The target is a BMC circularly permuted domain-containing protein from Bacillota, possibly represented here by a single domain.

Target sequence: MDCRIIKSPGENTLAILNRRKGSKEELGTPDAVGLVQGKLIEMICATDVAEKAVGVTIEDIRGSCPQNMILLAIFGDTASVTAAIEEIKRREKNGQW

The site spans the target's E25–P30 loop, its E51–T57 segment, and a stretch from F75 to A83 that runs from a strand into a helix. The binder is an 80-residue minibinder.

Starting sequence: SRLLRRSLRRLYRQGGRRNARAAARQFGISPAEYAEIAEQTVREALARNPGGLSSRFLRNINWAVARRARRRRERRLANQ

Modelled complex:
């Protein structure tokens, strides 16, 4: 499972994510964006972990994913996004979703 | 005020309720304390935007309230 954090994302970065996100809700101006991609089973579990995290908004990012991978975006302030990503990584390492 | 109450209702509907419950479980911040932070944050935002708050702005405010709640947890841990 691949996890990345974009700190202080640029306007064009956010515009790309906004066009591809699954909801019509306003994106806001986040201080950070977490990105997670992996096998479908891993991504469903990671989505549930991120949904339960404090202070983040999550979105499915639409695009080509022919191998049952999805892209999860996690928006918020830097500390909240980092905490969500670290919890996802911790659960993957422990195998305890 | 009526605008404050409406703005807080919208904030909680737009993710604030989920954040308040999560902060109680993970930070030990009571719902009343979370509501105090939310009210103060919205009051500050309305002072700068007397005509009201857009949904985009409420998204940013929800993140700010959660950040303030996290900082209170950090202060409690630092004082132990």
């Amino acid at each position: 499972m691949d996890c990345r954090i974009i700190k202080s994302p640029g306007e064009n970065t956010l515009a790309i994510l906004n066009r591809r996100k699954g909801s019509k809700e306003e994106l806001g101006t986040p201080d950070a964006v977490g990105l997670v991609q992996g096998k479908l089973i891993e991504m469903i579990c990671a989505t549930d972990v991120a949904e339960k995290a404090v202070g983040v908004t999550i979105e499915d990012i639409r695009g080509s994913c022919p191998q049952n991978m999805i892209l999860l975006a996690i928006f918020g302030d830097t500390a909240s996004v980092t905490a969500a990503i670290e919890e996802i990584k911790r659960r993957e390492k422990n195998g305890q979703w | 005020s009526r605008l404050l109450r409406r703005s807080l209702r919208r904030l909680y509907r737009q993710g604030g309720r989920r954040n308040a419950r999560a902060a109680a479980r993970q930070f030990g911040i009571s719902p009343a304390e979370y509501a105090e932070i939310a009210e103060q944050t919205v009051r500050e935002a309305l002072a700068r935007n007397p005509g009201g708050l857009s949904s985009r702005f409420l998204r940013n405010i929800n993140w700010a309230v959660a950040r303030r709640a996290r900082r209170r947890r950090e202060r409690r841990l630092a004082n132990q």

Binder helix 2 lies against target K52, V54 and G55, while helix 4 crosses the rest of the site, with binder W63 at its center. All structures and binding effects described here come from computation, not experiment. Each step mutates the reference, meaning the best design so far. Residues belong to the binder unless marked as the target's.

## Step 1: R70->K

R70->K is expected to reduce affinity sharply. On helix 4, R70 hydrogen-bonds to target S80, whereas lysine finds no stable partner. Nearby, R67 trades packing against target D77 for a salt bridge with it. Since the positive charge is preserved, arginine's longer reach and branched hydrogen-bonding group probably matter here. The starting design remains the reference.

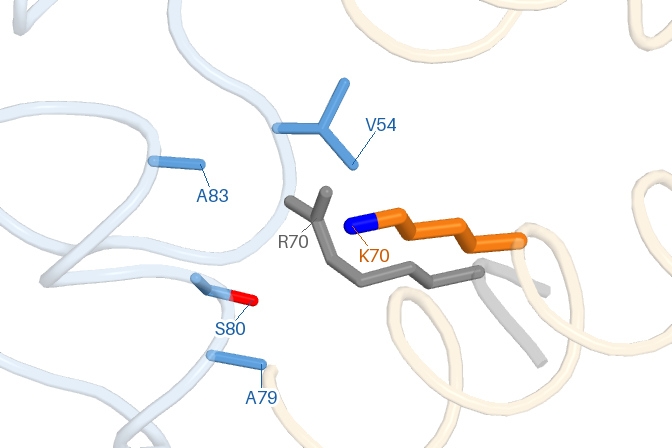
R70->K, with the old side chain in gray, the new one in orange, and target V54, A79, S80 and A83 in blue. These views use one predicted model apiece and draw its polar contacts as dashes; the text follows the consensus of the predictions, so the two can differ.

## Step 2: R18->E

With R18->E in helix 2, computed binding goes down steeply. The arginine only grazes target E51, and the glutamate makes no lasting contact. Repulsion between the two acidic side chains is a plausible cause. A new salt bridge from R70 to target D77 does not compensate, and the mutation is dropped.

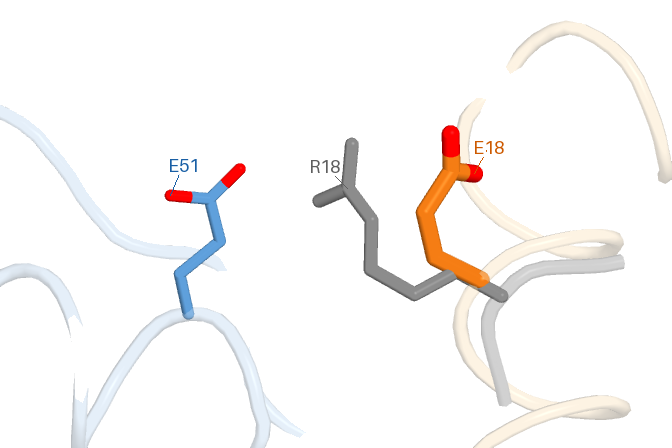
R18->E beside target E51.

## Step 3: R18->K

R18->K is expected to enhance affinity. In place of arginine's marginal contact with target E51, lysine hydrogen-bonds to the backbone of target E51, A53 and V56. Its compact ammonium group appears to fit among the carbonyl oxygens exposed where the target's helix turns into a loop. The design with K18 becomes the reference.

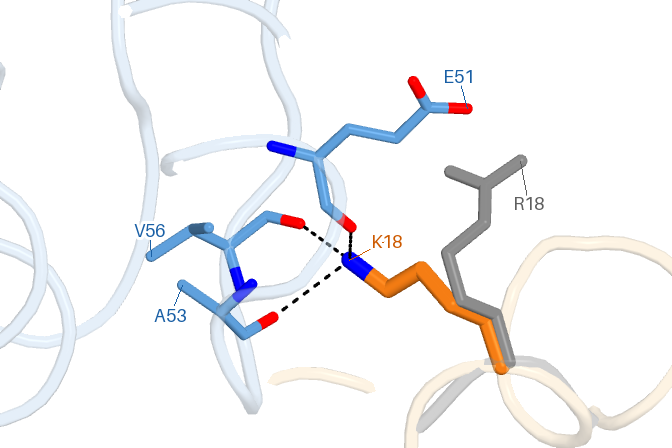
R18->K with target E51, A53 and V56.

## Step 4: F27->V

Computed binding goes far down with F27->V. In the reference, this helix 2 phenylalanine rests against target V54. The variant cannot be placed reliably on the target, so its contacts are unknown. Valine is smaller and less suited to a helix, and may fail to preserve that hydrophobic contact. F27 stays.

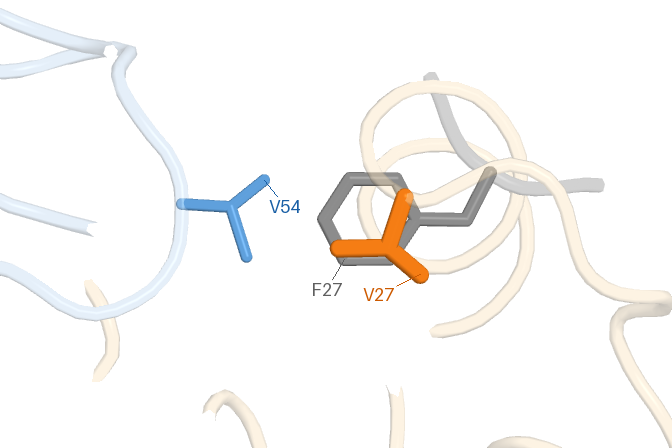
F27->V near target V54.

## Step 5: A23->V, R59->F, A66->V

Together, A23->V, R59->F and A66->V are expected to reduce affinity greatly. On helix 4, R59 forms a salt bridge with target E25 and hydrogen bonds with target T57 and the target E26 backbone. Phenylalanine offers only packing, against target E25, L27 and T57. V66 settles against target G55, and V23 in helix 2 merely brushes target V54, as the alanine does.

Although R56 and R67 gain salt bridges, Q26 loses its bond to the target K52 backbone and F27 leaves target V54. Lost polar contacts or crowding by the valines could each contribute, and none of the mutations is kept.

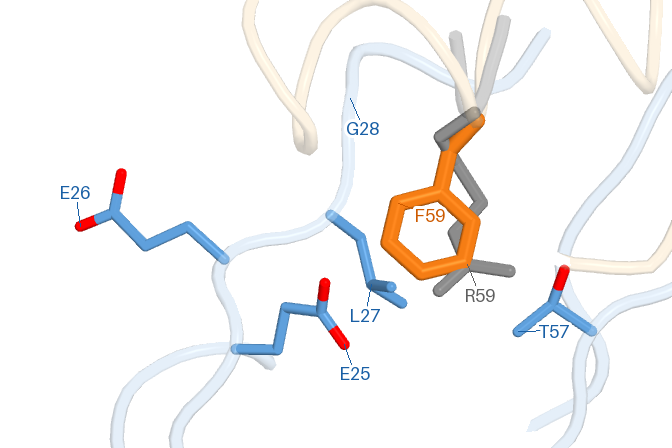
R59->F with target E25, E26, L27, G28 and T57.

## Step 6: F27->H, N60->L, R67->P

Combining F27->H, N60->L and R67->P sends computed binding far down, and no dependable bound arrangement emerges. In the reference, these positions meet target V54, T29 and D77, respectively. Histidine is more polar than phenylalanine, a leucine side chain cannot reproduce N60's hydrogen bond to the target T29 backbone, and proline may distort helix 4. Their effects cannot be separated, and the reference stands.

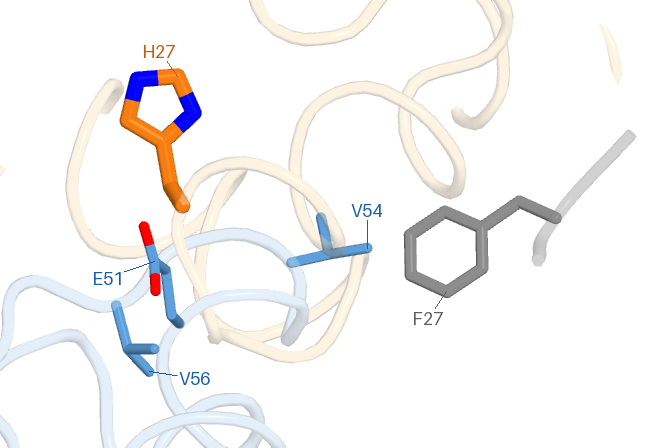
F27->H, with the variant overlaid on the earlier design's pose, near target E51, V54 and V56.

## Step 7: F57->D

Computed binding goes up with F57->D. Neither side chain at this helix 4 position engages the target steadily, but W63 extends its packing to target T29. The benefit seems indirect, perhaps through a small adjustment of the helix, and the contacts do not establish its cause. D57 joins K18 in the reference.

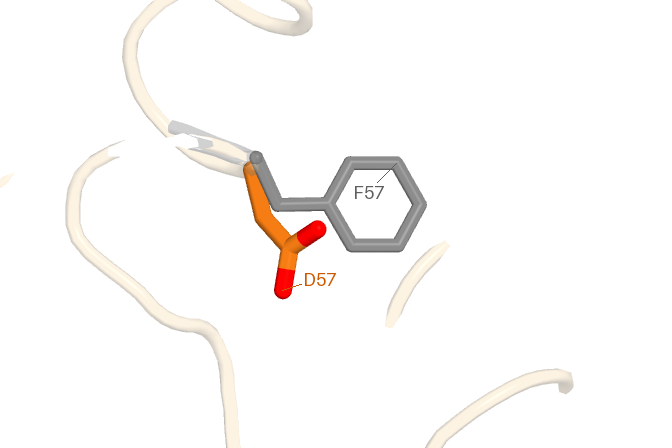
F57->D, with no target residue close enough to show.

## Step 8: R59->N

A large drop in computed binding follows R59->N. Arginine's polar bonds to target E25, E26 and T57 give way to glancing contacts. Helix 4 gains other interactions, but helix 2 loses the hydrogen bonds from N19 and Q26 to the target backbone, along with A22's packing against target V54. Asparagine may be too short to engage the target loop, letting the binder shift. R59 is retained.

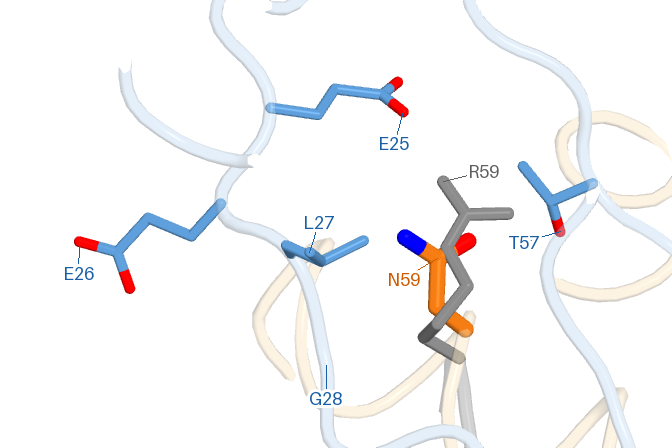
R59->N alongside target E25, E26, L27, G28 and T57.

## Step 9: Q14->M, R71->E, R72->L

The set Q14->M, R71->E and R72->L is expected to reduce affinity substantially. Position 14 lies in helix 1 and the others in helix 4, and none has a persistent target contact before or after. Even so, N19, A22 and Q26 lose the same interactions as in step 8. Altered charge or helix packing might be responsible, but the contacts leave this unresolved. The set is discarded.

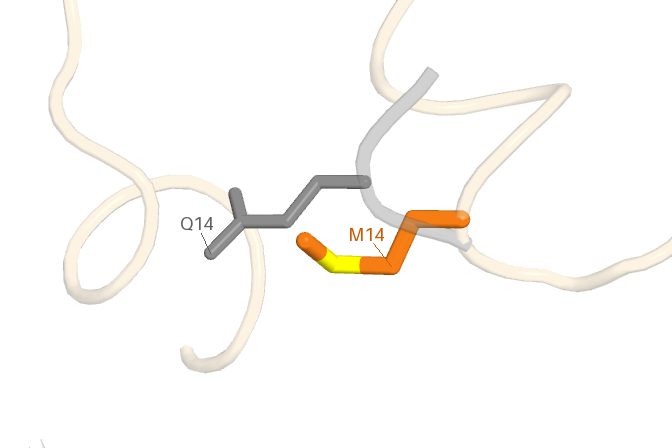
Q14->M, with no target residue in range.

## Step 10: K18->N

K18->N brings computed binding down sharply. In the current reference, K18 is modelled in a salt bridge with target E51, while the shorter, neutral asparagine holds no steady contact. N19, A22 and Q26 again lose interactions, suggesting that lysine helps secure helix 2 along the site. The reference keeps K18.

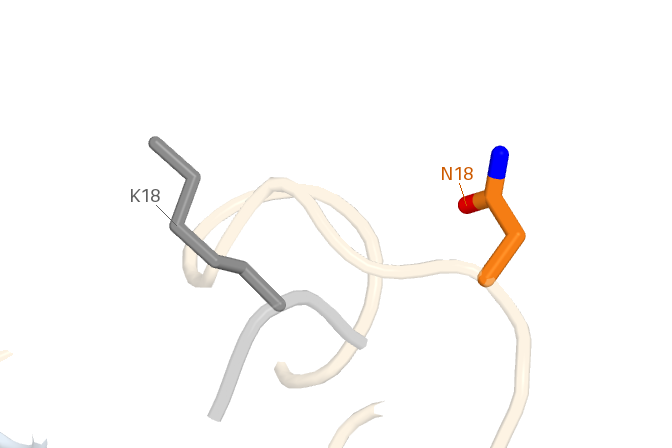
K18->N, with the old binder overlaid on the new pose and no target residue near enough to draw.

## Step 11: A20->M, A24->E, R73->H

Made together, A20->M, A24->E and R73->H are expected to enhance affinity. The first two sit in helix 2 and the third in helix 4, all without stable target contacts in either design. R70, however, gains a hydrogen bond to the backbone of target V54. The helices may be seated more favorably, though no single mutation can be credited. All three enter the reference.

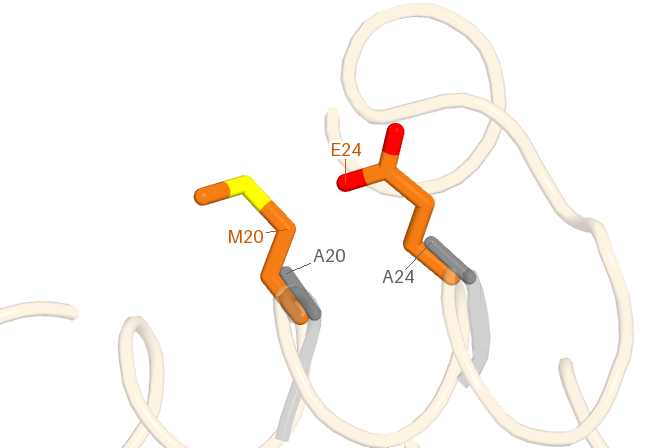
A20->M and A24->E, with no target residue close enough to appear.

## Step 12: E39->Y

Computed binding is essentially unchanged by E39->Y. Neither glutamate nor tyrosine at this helix 3 position makes a sustained contact with the target, which probably explains why a change in both charge and size is tolerated. The reference retains E39.

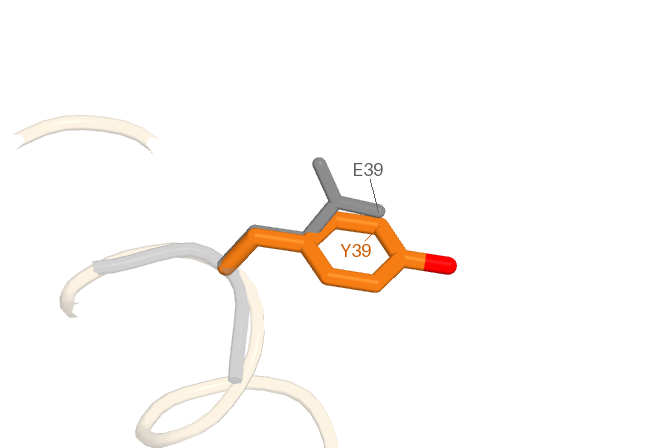
E39->Y, with no target residue nearby to show.

## Step 13: N19->L

N19->L is expected to reduce affinity by a wide margin. The helix 2 asparagine hydrogen-bonds to the backbone of target G55, whereas leucine can only lie against target G55 and V56. R25 replaces Q26 in bonding to the target K52 backbone, and R56 loses polar links to target E26 and T29. The exposed loop backbone seems to need a polar partner more than added hydrophobic surface. N19 remains.

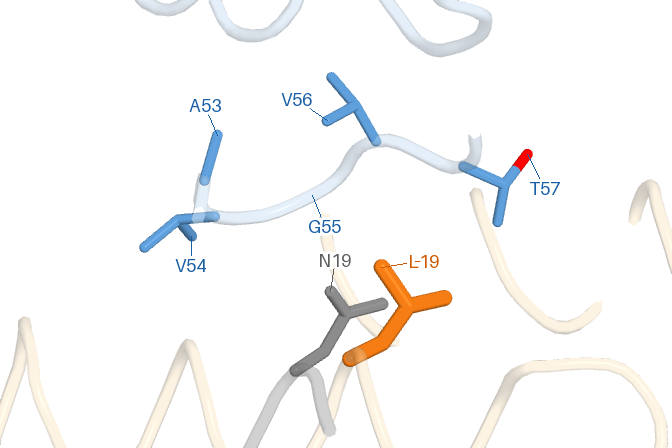
N19->L with target A53, V54, G55, V56 and T57.

## Step 14: A23->V, R67->H, R70->H

Computed binding falls steeply with A23->V, R67->H and R70->H. R70 hydrogen-bonds to target S80 and the target V54 backbone and lies along target A79, but the shorter histidine keeps none of this. H67 exchanges packing for a hydrogen bond with target D77, and position 23 still only skims target V54. K18 and N19 also lose bonds to the target backbone. Losing R70 is a likely contributor given step 1, although it is not isolated here. The reference is unchanged.

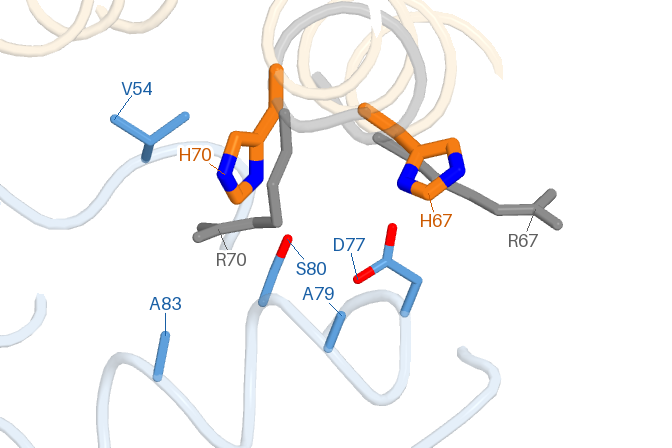
R70->H and R67->H with target V54, D77, A79, S80 and A83.

## Step 15: Y12->M, Q26->V, H73->Y

Y12->M, Q26->V and H73->Y leave expected affinity about level. Positions 12 and 73, in helices 1 and 4, have no regular target partner in either design. V26 preserves packing against target V54 but gives up the hydrogen bond to the target K52 backbone, which R25 now supplies. That exchange may cushion the change, even as K18 loses its bond to target A53 and R70 its bond to target V54. These mutations are not carried forward.

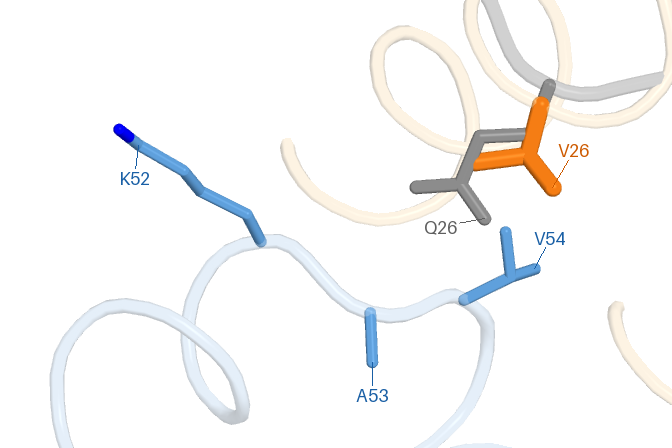
Q26->V beside target K52, A53 and V54.

## Step 16: R59->Q

With R59->Q, computed binding holds roughly steady. Arginine's contacts, including the salt bridge to target E25, are replaced by a hydrogen bond to the backbone of target G28. R56 gains contacts with target L27, while N60 loses packing against target T29 and R70 its bond to target V54. Read alongside the asparagine and phenylalanine variants, this suggests that reach and hydrogen bonding matter more than charge at position 59. The reference keeps arginine.

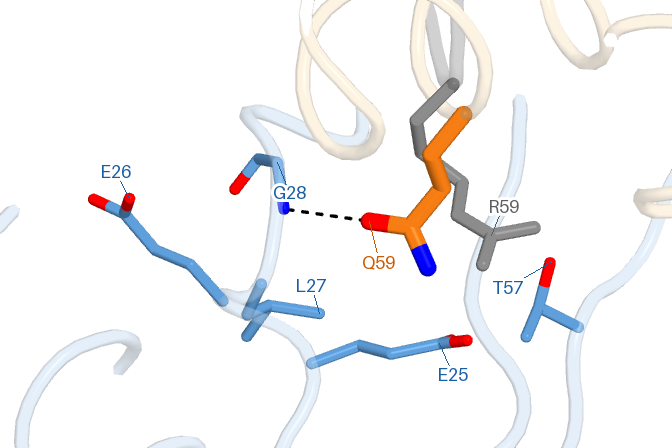
R59->Q with target E25, E26, L27, G28 and T57.

## The resulting design

The best design is the one from step 11, carrying R18->K, A20->M, A24->E, F57->D and R73->H. Its computed binding is far above that of the starting design, and its interface is predicted with confidence.

Final sequence: SRLLRRSLRRLYRQGGRKNMRAAERQFGISPAEYAEIAEQTVREALARNPGGLSSRDLRNINWAVARRARRRHERRLANQ

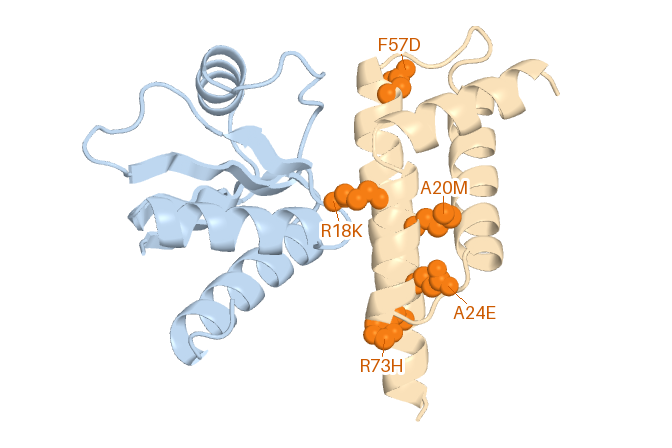
The final complex, with the target in pale blue, the binder in pale orange, and side chains that differ from the start as orange spheres.

## What the target wants from a binder

On helix 2, the predictions favor polar groups that meet the target's exposed backbone: lysine at 18 for target E51, A53 and V56, and asparagine at 19 for target G55. A22, Q26 and F27 surround target V54. Phenylalanine is preferred at 27, while 26 accepts valine in the combination tested.

On helix 4, W63 covers the surface around target P30, T57 and F75, and R56 and N60 hold the target's E26–T29 stretch, though none of these three is mutated alone. The predictions favor a long hydrogen-bonding side chain at 59, either arginine or glutamine, and arginine at 70 to reach target S80. Positions outside the interface also matter, with predicted gains from D57 and from M20, E24 and H73 as a group.

The models argue against glutamate or asparagine at 18, leucine at 19, valine at 27, asparagine at 59 and lysine at 70. They also disfavor changes, even distant ones, that loosen helix 2 from the target backbone around G55.